Side-chain substitutions in a minibinder against Nodulation protein D 2

The target was Nodulation protein D 2 from Gammaproteobacteria.

Target sequence: MNHIVIDDIRRVDLNLLVVLLALYHEQSVTKAAERLYLGQPAVSGALKRLRELVGDPLFVRQGSGMIATPRAETLVQALTPLMASLHSHLFDVPVFSPQTSVKTFRIGMSEWVEQWVMPKFLQQTYQDAPGVYFKVVNVDPYTARDAVEEGIVDVAISLDTISTQETESVQVRNMGYKTVWSQAQMSLSNPITLDEFLSKEHLLVSYRNASSSQLDQYLAQQGKSRRIRYVSPNFSSYPLLLNQQPFLATVPHGLAVIWQQNYNLTVSDVPVDYEDIKLCLLWHKRQTQDPALSWLLAHLQQAMNDGLGHP

Starting binder: SRDFFTGLYRLTNAEFYTALAILLASEEHGIDFDDLFALQQRNREDYDPETFTAASLDSLVERYRREQ

Folding the sequences together gives this model.
Amino acid sequence: MNHIVIDDIRRVDLNLLVVLLALYHEQSVTKAAERLYLGQPAVSGALKRLRELVGDPLFVRQGSGMIATPRAETLVQALTPLMASLHSHLFDVPVFSPQTSVKTFRIGMSEWVEQWVMPKFLQQTYQDAPGVYFKVVNVDPYTARDAVEEGIVDVAISLDTISTQETESVQVRNMGYKTVWSQAQMSLSNPITLDEFLSKEHLLVSYRNASSSQLDQYLAQQGKSRRIRYVSPNFSSYPLLLNQQPFLATVPHGLAVIWQQNYNLTVSDVPVDYEDIKLCLLWHKRQTQDPALSWLLAHLQQAMNDGLGHP
Amino acid sequence: SRDFFTGLYRLTNAEFYTALAILLASEEHGIDFDDLFALQQRNREDYDPETFTAASLDSLVERYRREQ
């Protein structure tokens, strides 16, 4: 649509078009006035202005009532679907029906969370929501809140988040960590001992490309350290690296179970008392009452609760 | 939900025009109306209905596409 048409529409009193539709629907000035909560003089004045705008009587007497002219019929047929669509978008209570709605959701999460939760989520929703599409946006605990606040994502799955003035957060579950290695690459006890754990080289995941983690800070408080050979923002290559070299990785329990099932890796405890992951959903407060978001949150929570791994 | 006639009739002309312009652009560009309208509502300082023009509409569409 070009600028001339848009600017011309701005010059029209668009409420005259609503009066036109009310007159057509009611076939009576009195009933149209009642429907719009106006006096009859206001509706009669609007009809006069409509007649001037269109250059047509629009409605004429037929017996004791009134009927539309052919010009009014043509206008009403053209305007009705447009105004109905506008009304529906502006004033209908937001309705979300999984079987019939067409919607794209943007979900923020890290790669390991995606691997852990989204297969179950899609399994649960694929048949029920055929018109619903998903875009995963890569976020981490340092970027998730900004992505929600800026509207980049509808919801984020993140760690250790709390509600703020602008955002809601709910903790869905806890999950512990596990130590993972290939028994073919090195023969270690199961459960692994602390001495074995500290004597080997480790793969680390760091979203900030740091050389150490909270686990390393915990070890240092006890006068201990480990050797970190490789740092990545993602876990995705680690099963291959673990099967090629004598490395250890410390990973969320749900991911460790997936790897044990698929990559011939050994899973053991972390041989220190270390704090669990608090898995949370995070969204903007303004969207809490949106039924589409409520559907999404409910199914993400279910998939997270059904996900592998324990505290 | 509001009645069809009373809902639309309560709009100021500026609000009616802005919403109608966004609806027409959403259909022309294949953009979800609710997404484009929410973008206008969130950024009302830049896209105020009282000063909304065809250029405002073009800018809103460009901003939506940039933020995809």
């Amino acid at each position: 649509m070009n600028h001339i048409v848009i600017d011309d529409i701005r010059r029209v009193d668009l409420n005259l078009l609503v009066v036109l539709l009310a007159l057509y629907h009611e076939q009576s000035v009195t009933k149209a006035a009642e429907r719009l909560y106006l006096g009859q003089p206001a509706v009669s004045g609007a009809l006069k202005r409509l007649r001037e705008l269109v250059g047509d009587p629009l409605f004429v007497r037929q017996g004791s009532g009134m009927i539309a002219t052919p010009r009014a019929e043509t206008l009403v047929q053209a305007l009705t679907p447009l105004m109905a669509s506008l009304h529906s978008h502006l004033f209908d209570v937001p309705v979300f029906s999984p079987q019939t709605s067409v919607k794209t959701f943007r979900i923020g999460m890290s790669e390991w969370v995606e691997q852990w939760v989204m297969p179950k989520f899609l399994q649960q929703t694929y048949q029920d929501a055929p018109g619903v599409y998903f875009k995963v946006v890569n976020v981490d605990p340092y970027t998730a809140r900004d992505a929600v606040e800026e509207g980049i994502v509808d919801v984020a799955i993140s760690l250790d988040t709390i509600s703020t003035q602008e955002t809601e957060s709910v903790q869905v579950r806890n999950m512990g960590y596990k130590t993972v290695w290939s028994q073919a690459q090195m023969s270690l006890s199961n459960p692994i001992t602390l001495d074995e754990f500290l004597s080997k080289e480790h793969l680390l995941v760091s979203y900030r490309n740091a050389s150490s983690s909270q686990l390393d800070q915990y070890l240092a408080q006890q006068g201990k350290s480990r050797r970190i050979r490789y740092v990545s923002p993602n876990f995705s290559s680690y099963p291959l690296l673990l099967n090629q070299q004598p490395f250890l990785a410390t990973v969320p329990h749900g991911l460790a179970v997936i790897w044990q099932q698929n990559y011939n890796l050994t899973v053991s405890d972390v041989p220190v008392d270390y704090e669990d992951i608090k898995l949370c959903l995070l969204w903007h407060k303004r969207q809490t009452q949106d039924p589409a978001l409520s559907w999404l949150l409910a199914h993400l929570q279910q998939a997270m609760n059904d996900g592998l791994g324990h505290p | 939900s509001r009645d069809f006639f009373t809902g639309l009739y309560r709009l100021t002309n500026a609000e009616f025009y802005t919403a109608l312009a966004i609806l027409l652009a959403s259909e022309e560009h294949g953009i979800d109306f609710d997404d484009l309208f929410a973008l206008q509502q969130r950024n009302r300082e830049d896209y105020d209905p009282e000063t909304f023009t065809a250029a405002s509409l073009d800018s809103l569409v460009e901003r939506y596409r940039r933020e995809q």

All structures and binding outcomes here were computed rather than measured.

The first mutant combined Tyr9→Leu in the binder's helix 1 with Tyr17→Leu in helix 2. Tyr9 had rested against target Asn15, Val18, Leu36 and Leu38, and Tyr17 against target Ile6, Ile9 and Arg10. The predicted verdict was no gain, no loss, so the starting binder remained the reference. Leu9 no longer reached target Leu38, and Leu17 traded target Ile6 for Leu14. Smaller hydrophobic side chains seemed adequate, although opposing effects could have cancelled.

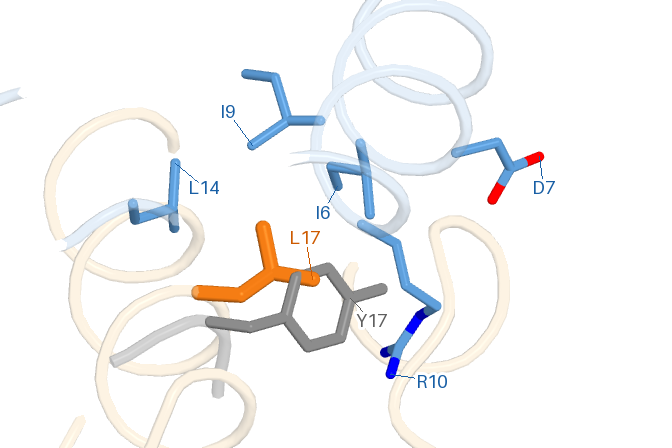
Binder Tyr17→Leu near target Ile6, Ile9, Arg10 and Leu14, with the old side chain gray, the new one orange and target residues blue. Each close-up shows one of several predicted models, with close polar atoms joined by dashes; the description keeps to bonds found in a majority of the models.

Ala19→Met changed a helix 2 residue that lay against target Leu90. With this substitution, the complex was predicted to form far less readily. No reliable binding arrangement emerged, so there were no new contacts to inspect. Plausibly the space fitted a methyl group and little more.

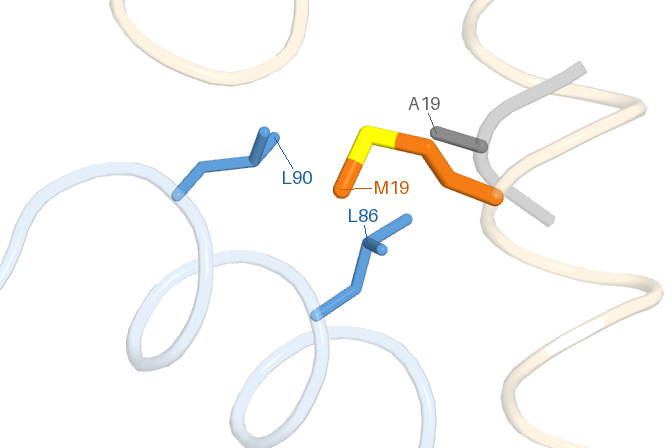
Binder Ala19→Met beside target Leu86 and Leu90.

Tyr17→Lys replaced the ring lying on target Ile6, Ile9 and Arg10. The predicted consequence for binding was impairment. Lysine hydrogen-bonded to the backbone of target Ile9 and Arg10 and touched Leu14, but lost Ile6, as did binder Ala54. A positive charge among hydrophobic residues and next to an arginine probably cost more than the hydrogen bonds repaid.

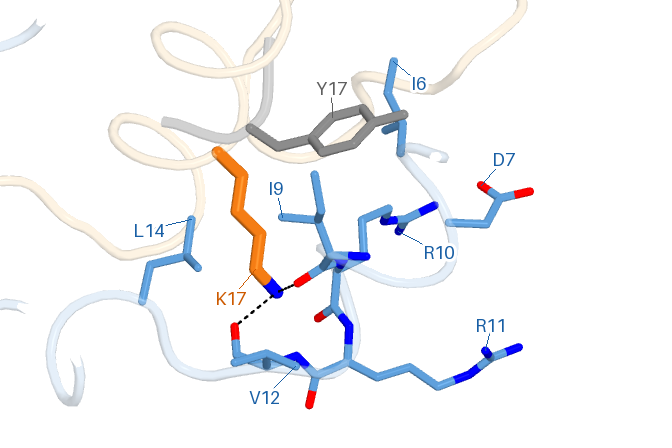
Binder Tyr17→Lys with target Ile6, Ile9, Arg10 and Leu14.

Ala19→Ile was paired with Glu50→Ile. Ala19 had touched target Leu90, while Glu50, in a binder loop, had made a backbone hydrogen bond to target Arg10. This mutant was one to drop, predicted to bind much worse, and it could not be placed on the target with confidence. Crowding at position 19 would fit both this and the methionine result, but Ile50 may have contributed.

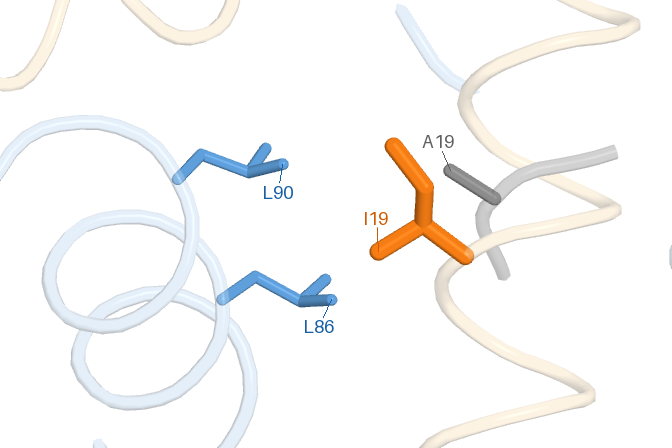
Binder Ala19→Ile beside target Leu86 and Leu90.

Next came Ser1→Ile with Leu20→Ala. The binder's N-terminal serine had no persistent target contact, whereas Leu20 in helix 2 sat against target Leu14 and Leu82. The complex was expected to form far less readily, and its geometry was left uncertain. Shortening Leu20 may have opened a cavity between the target leucines, though neither substitution was tested alone.

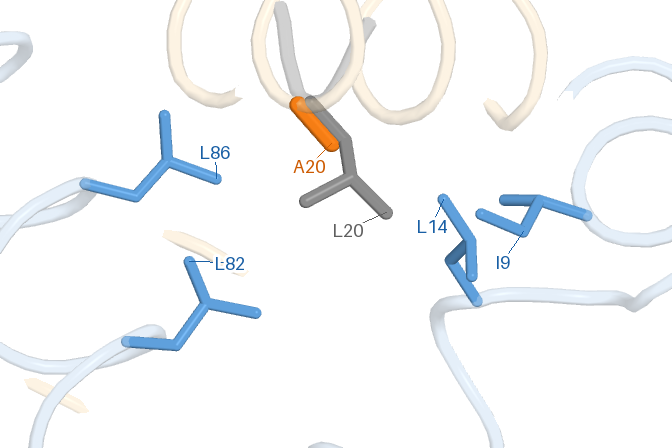
Binder Leu20→Ala among target Ile9, Leu14, Leu82 and Leu86.

Leu8→Gln altered a helix 1 residue nestled against target Met83, Leu86 and His87. Modelled binding was impaired. Glutamine made no lasting target contact, and nearby binder Phe5 lost target Ala22 and Arg35. A polar amide is costly to bury without hydrogen-bond partners, which may have unsettled the helix on this largely nonpolar patch.

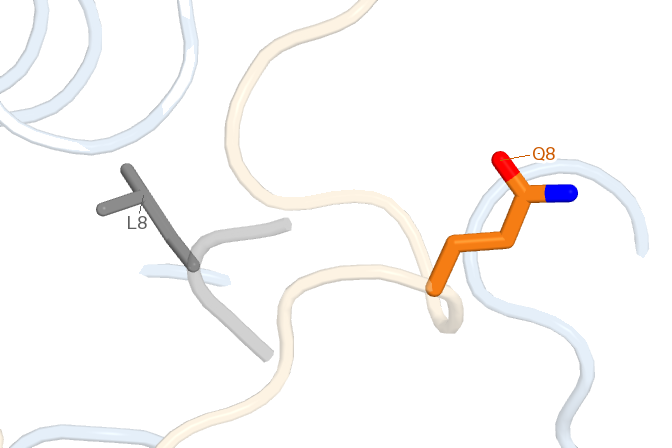
Binder Leu8→Gln, with the old binder overlaid on the new pose and no target residue near enough to draw.

Gln68→Leu changed the binder's C-terminal residue, which had hydrogen-bonded to target Arg106. The mutant was predicted to be neither a gain nor a loss. Leu68 still bonded to that arginine through its backbone, suggesting that the glutamine side chain was dispensable.

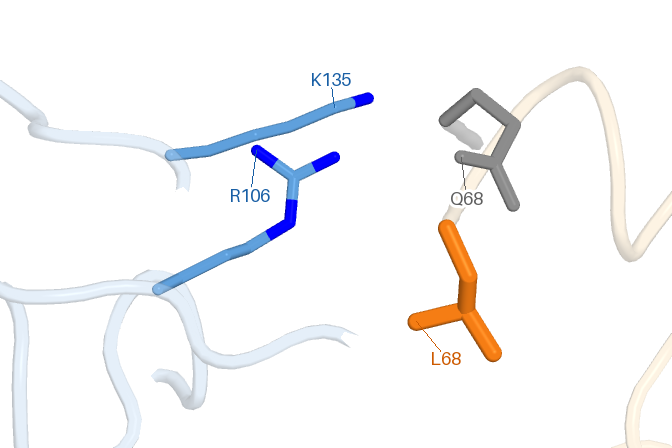
Binder Gln68→Leu near target Arg106 and Lys135.

Tyr17→Phe removed just the hydroxyl from the ring that met target Ile6, Ile9 and Arg10. The complex was predicted to form more readily, and this mutant became the reference. Phenylalanine kept the same partners, while binder Leu20 picked up target Met83. The site probably preferred a fully nonpolar ring that covered Ile6 without bringing a hydroxyl along. That would also fit lysine faring worse and the smaller leucine, in its double mutant, merely breaking even.

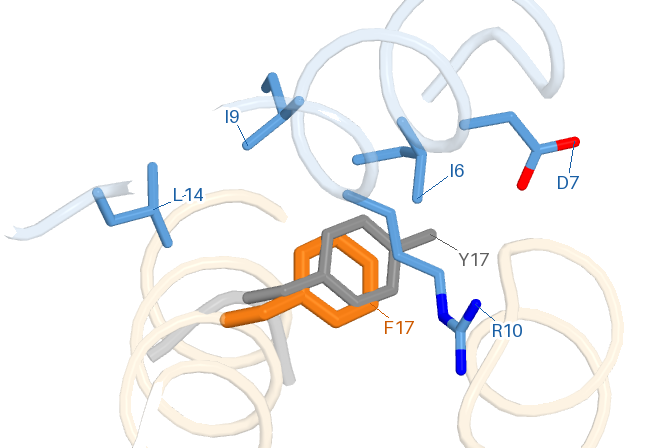
Binder Tyr17→Phe with target Ile6, Ile9, Arg10 and Leu14.

On the Phe17 background, Phe4→Met and Tyr9→Arg were introduced together in helix 1. Phe4 had contacted target Leu21, Met83, Ala84 and His87, and Tyr9 had covered target Asn15, Val18, Leu36 and Leu38. What followed for predicted binding was enhancement, so both were carried into the new reference.

Met4 gave up target Leu21 and kept the rest. Arg9 let go of target Asn15, still lay along Val18, Leu36 and Leu38, and hydrogen-bonded to the Leu36 backbone. Binder Asp3 also gained a salt bridge to target Arg35 and a backbone hydrogen bond to His87, and binder Leu8 reached target Val18. Two flexible side chains may have let the helix settle better than two rings did, but the credit could not be divided.

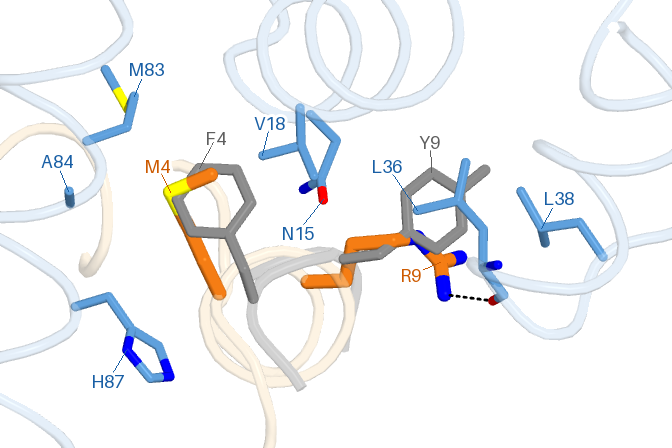
Binder Tyr9→Arg and Phe4→Met with target Val18, Leu36, Leu38, Met83, Ala84 and His87.

Ala55→Gln lengthened a helix 4 residue that had no regular contact with the target. The computed result was no gain, no loss, and the reference stayed. Gln55 only grazed target His3. Binder Arg9 lost its hydrogen bond to the target Leu36 backbone, which suggested that this bond was not decisive by itself.

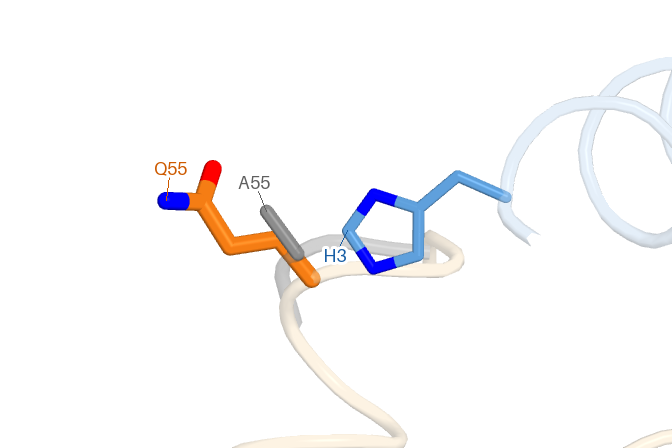
Binder Ala55→Gln near target His3.

Arg9→Tyr restored the original residue alongside Asp34→Tyr in helix 3. Arg9 had lain on target Val18, Leu36 and Leu38 and bonded to the Leu36 backbone, while Asp34 had only brushed target His89. The complex was predicted to form less readily. Tyr9 regained target Asn15 without the hydrogen bond, and Tyr34 met target His89 and Pro94, but binder Phe33 came away from target Leu86 and Leu90. Either losing the arginine or disturbing helix 3 could have been responsible.

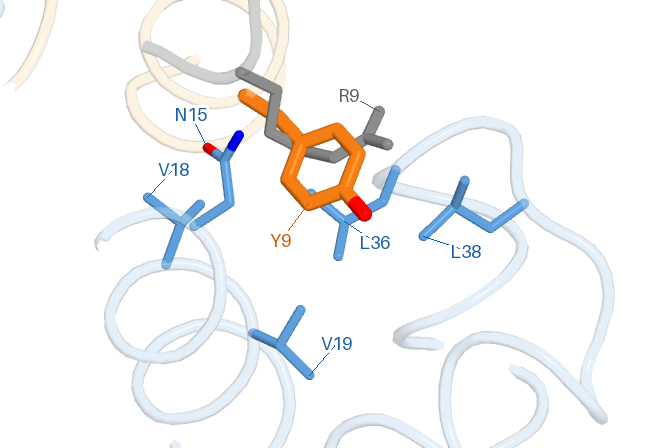
Binder Arg9→Tyr with target Asn15, Val18, Leu36 and Leu38.

Leu23→Gly removed a helix 2 side chain that leaned on target Leu82 and Leu86. The modelled effect on binding was severe impairment. Glycine held no contact, binder Leu20 lost target Leu82 and Met83, and binder Leu24 lost Leu82 too. Glycine both removes hydrophobic surface and tends to destabilize helices, which probably explained why the damage spread to its neighbors.

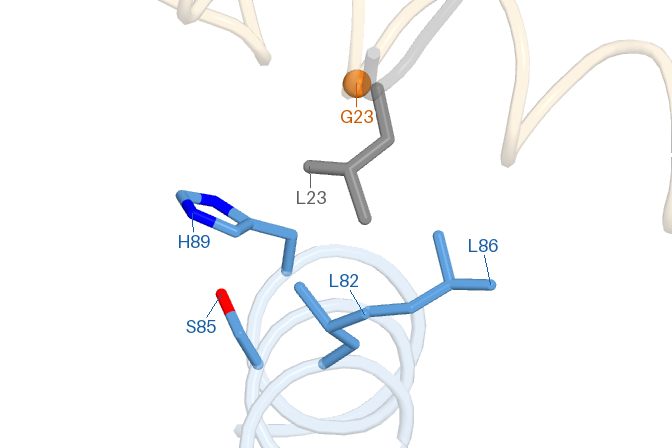
Binder Leu23→Gly facing target Leu82, Ser85, Leu86 and His89.

Ser1→Asp put an acidic residue at the binder's N-terminus, which in this reference just skimmed target Phe91. The mutant was predicted to bind about as well and was not kept. Asp1 found no stable partner. This tolerance made Leu20→Ala the likelier culprit in the earlier pair, although aspartate says little about isoleucine.

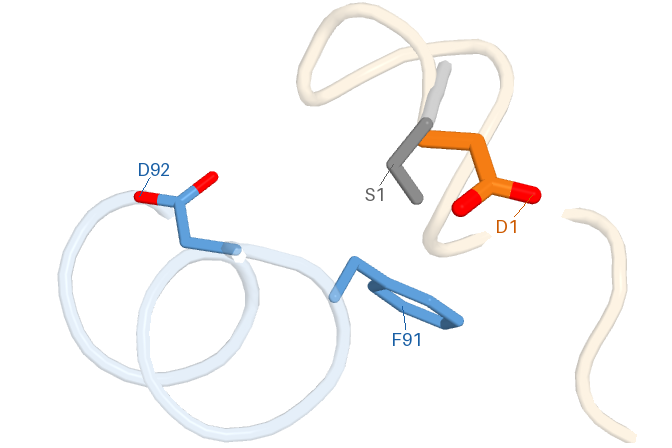
Binder Ser1→Asp near target Phe91 and Asp92.

His29→Tyr changed a helix 2 residue with no sustained target contact. The complex was expected to form about as readily as the reference's. Tyr29 hydrogen-bonded to the backbone of target Met1, but a bond to a probably mobile, water-exposed chain end may have been worth little.

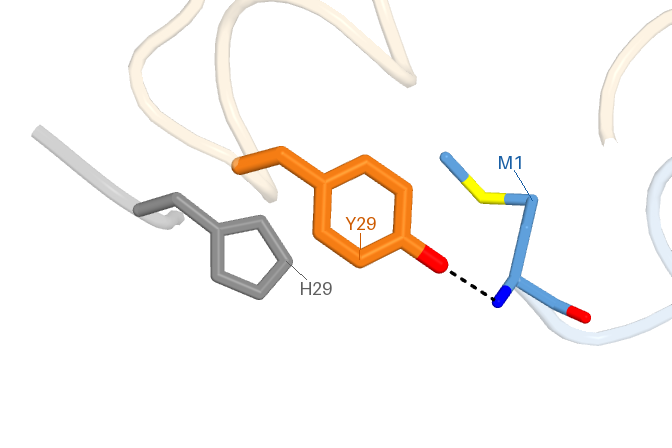
Binder His29→Tyr beside target Met1.

His29→Tyr was then combined with Phe37→Tyr in the binder's helix 3, where the histidine had been unengaged and Phe37 had touched target Leu90. No net effect on binding was predicted. Tyr29 again bonded to target Met1, and binder Tyr37 stayed on target Leu90. The ring apparently did the same job with or without a hydroxyl.

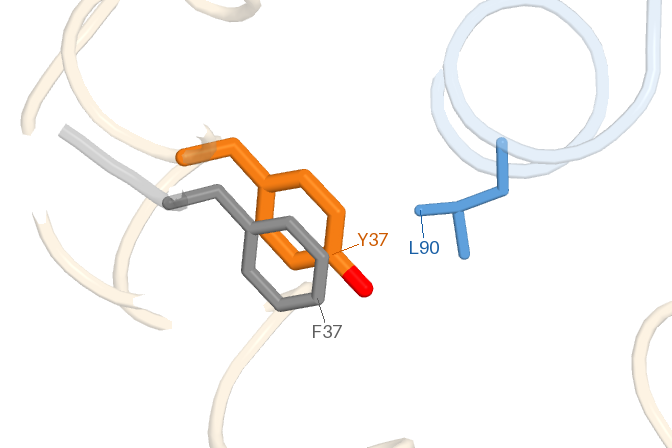
Binder Phe37→Tyr against target Leu90.

Another mutant joined His29→Tyr with Ala55→Gln, at two positions that had made no consistent target contact. The prediction was neither gain nor loss. Tyr29 both bonded to and rested against target Met1, while Gln55 brushed target His3. Two individually neutral substitutions at the rim stayed neutral together.

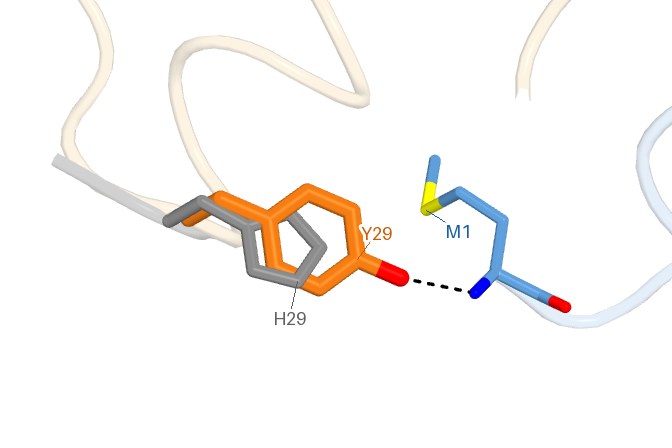
Binder His29→Tyr, from the double mutant, beside target Met1.

Arg2→Asn and Asp3→Ser changed the binder's N-terminal loop. Arg2 had lightly touched target His87, and Asp3 had formed the salt bridge with target Arg35 and a backbone hydrogen bond to His87. The complex was predicted to form about as readily, leaving the reference in place. Both new residues bonded to target His87 through their backbones, and the salt bridge was gone. Either it mattered little or the added backbone bond compensated.

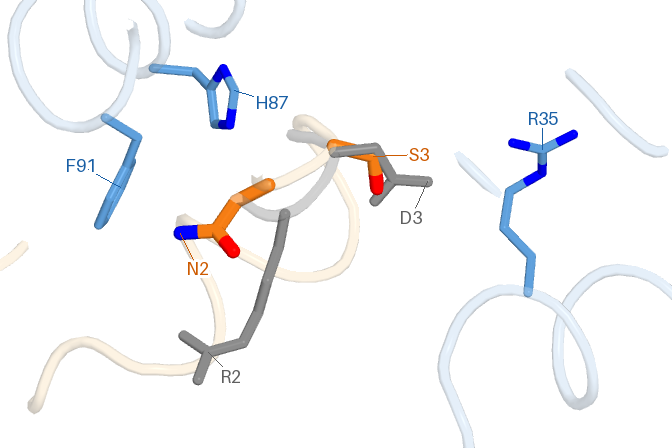
Binder Asp3→Ser and Arg2→Asn with target Arg35, His87 and Phe91.

The best design overall carried Phe4→Met, Tyr9→Arg and Tyr17→Phe. It was predicted to bind far better than the starting binder, with a confidently modelled interface.

Final binder: SRDMFTGLRRLTNAEFFTALAILLASEEHGIDFDDLFALQQRNREDYDPETFTAASLDSLVERYRREQ

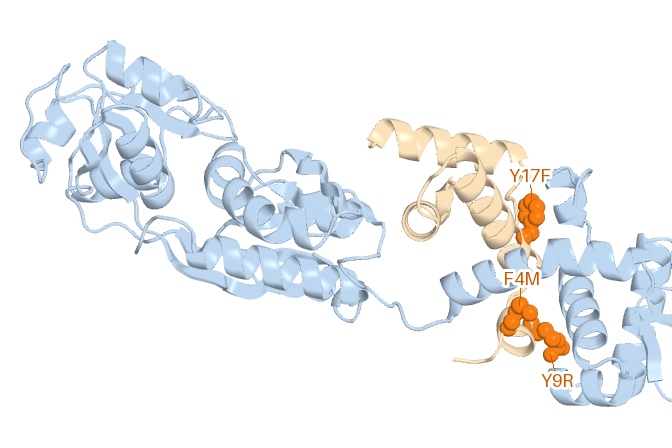
The final complex, with the target pale blue, the binder pale orange and the substituted side chains as orange spheres.

For this target, the predictions favored a continuous hydrophobic face built mainly from binder helices 1 and 2. Binder Leu8, Leu20 and Leu23 covered the target helix bearing Leu82, Met83 and Leu86, and mutants that made them polar or small fared worse, though Leu20 was only changed in a pair. Binder Phe5, Phe16 and Phe33 extended that face but were never substituted. Position 19 appeared to need a small side chain opposite target Leu90, while position 37 accepted either phenylalanine or tyrosine there.

Against target Ile6, Ile9 and Arg10, phenylalanine was the best residue tried at binder position 17. Met4 and Arg9 were favored as a pair, with methionine on target Met83, Ala84 and His87 and the long arginine side chain across target Val18, Leu36 and Leu38.

The predictions argued against bulk at binder position 19, positive charge at 17, a polar side chain at 8 and glycine at 23. Changing polar contacts at the binder's termini, or adding them near target Met1 and His3, made little computed difference.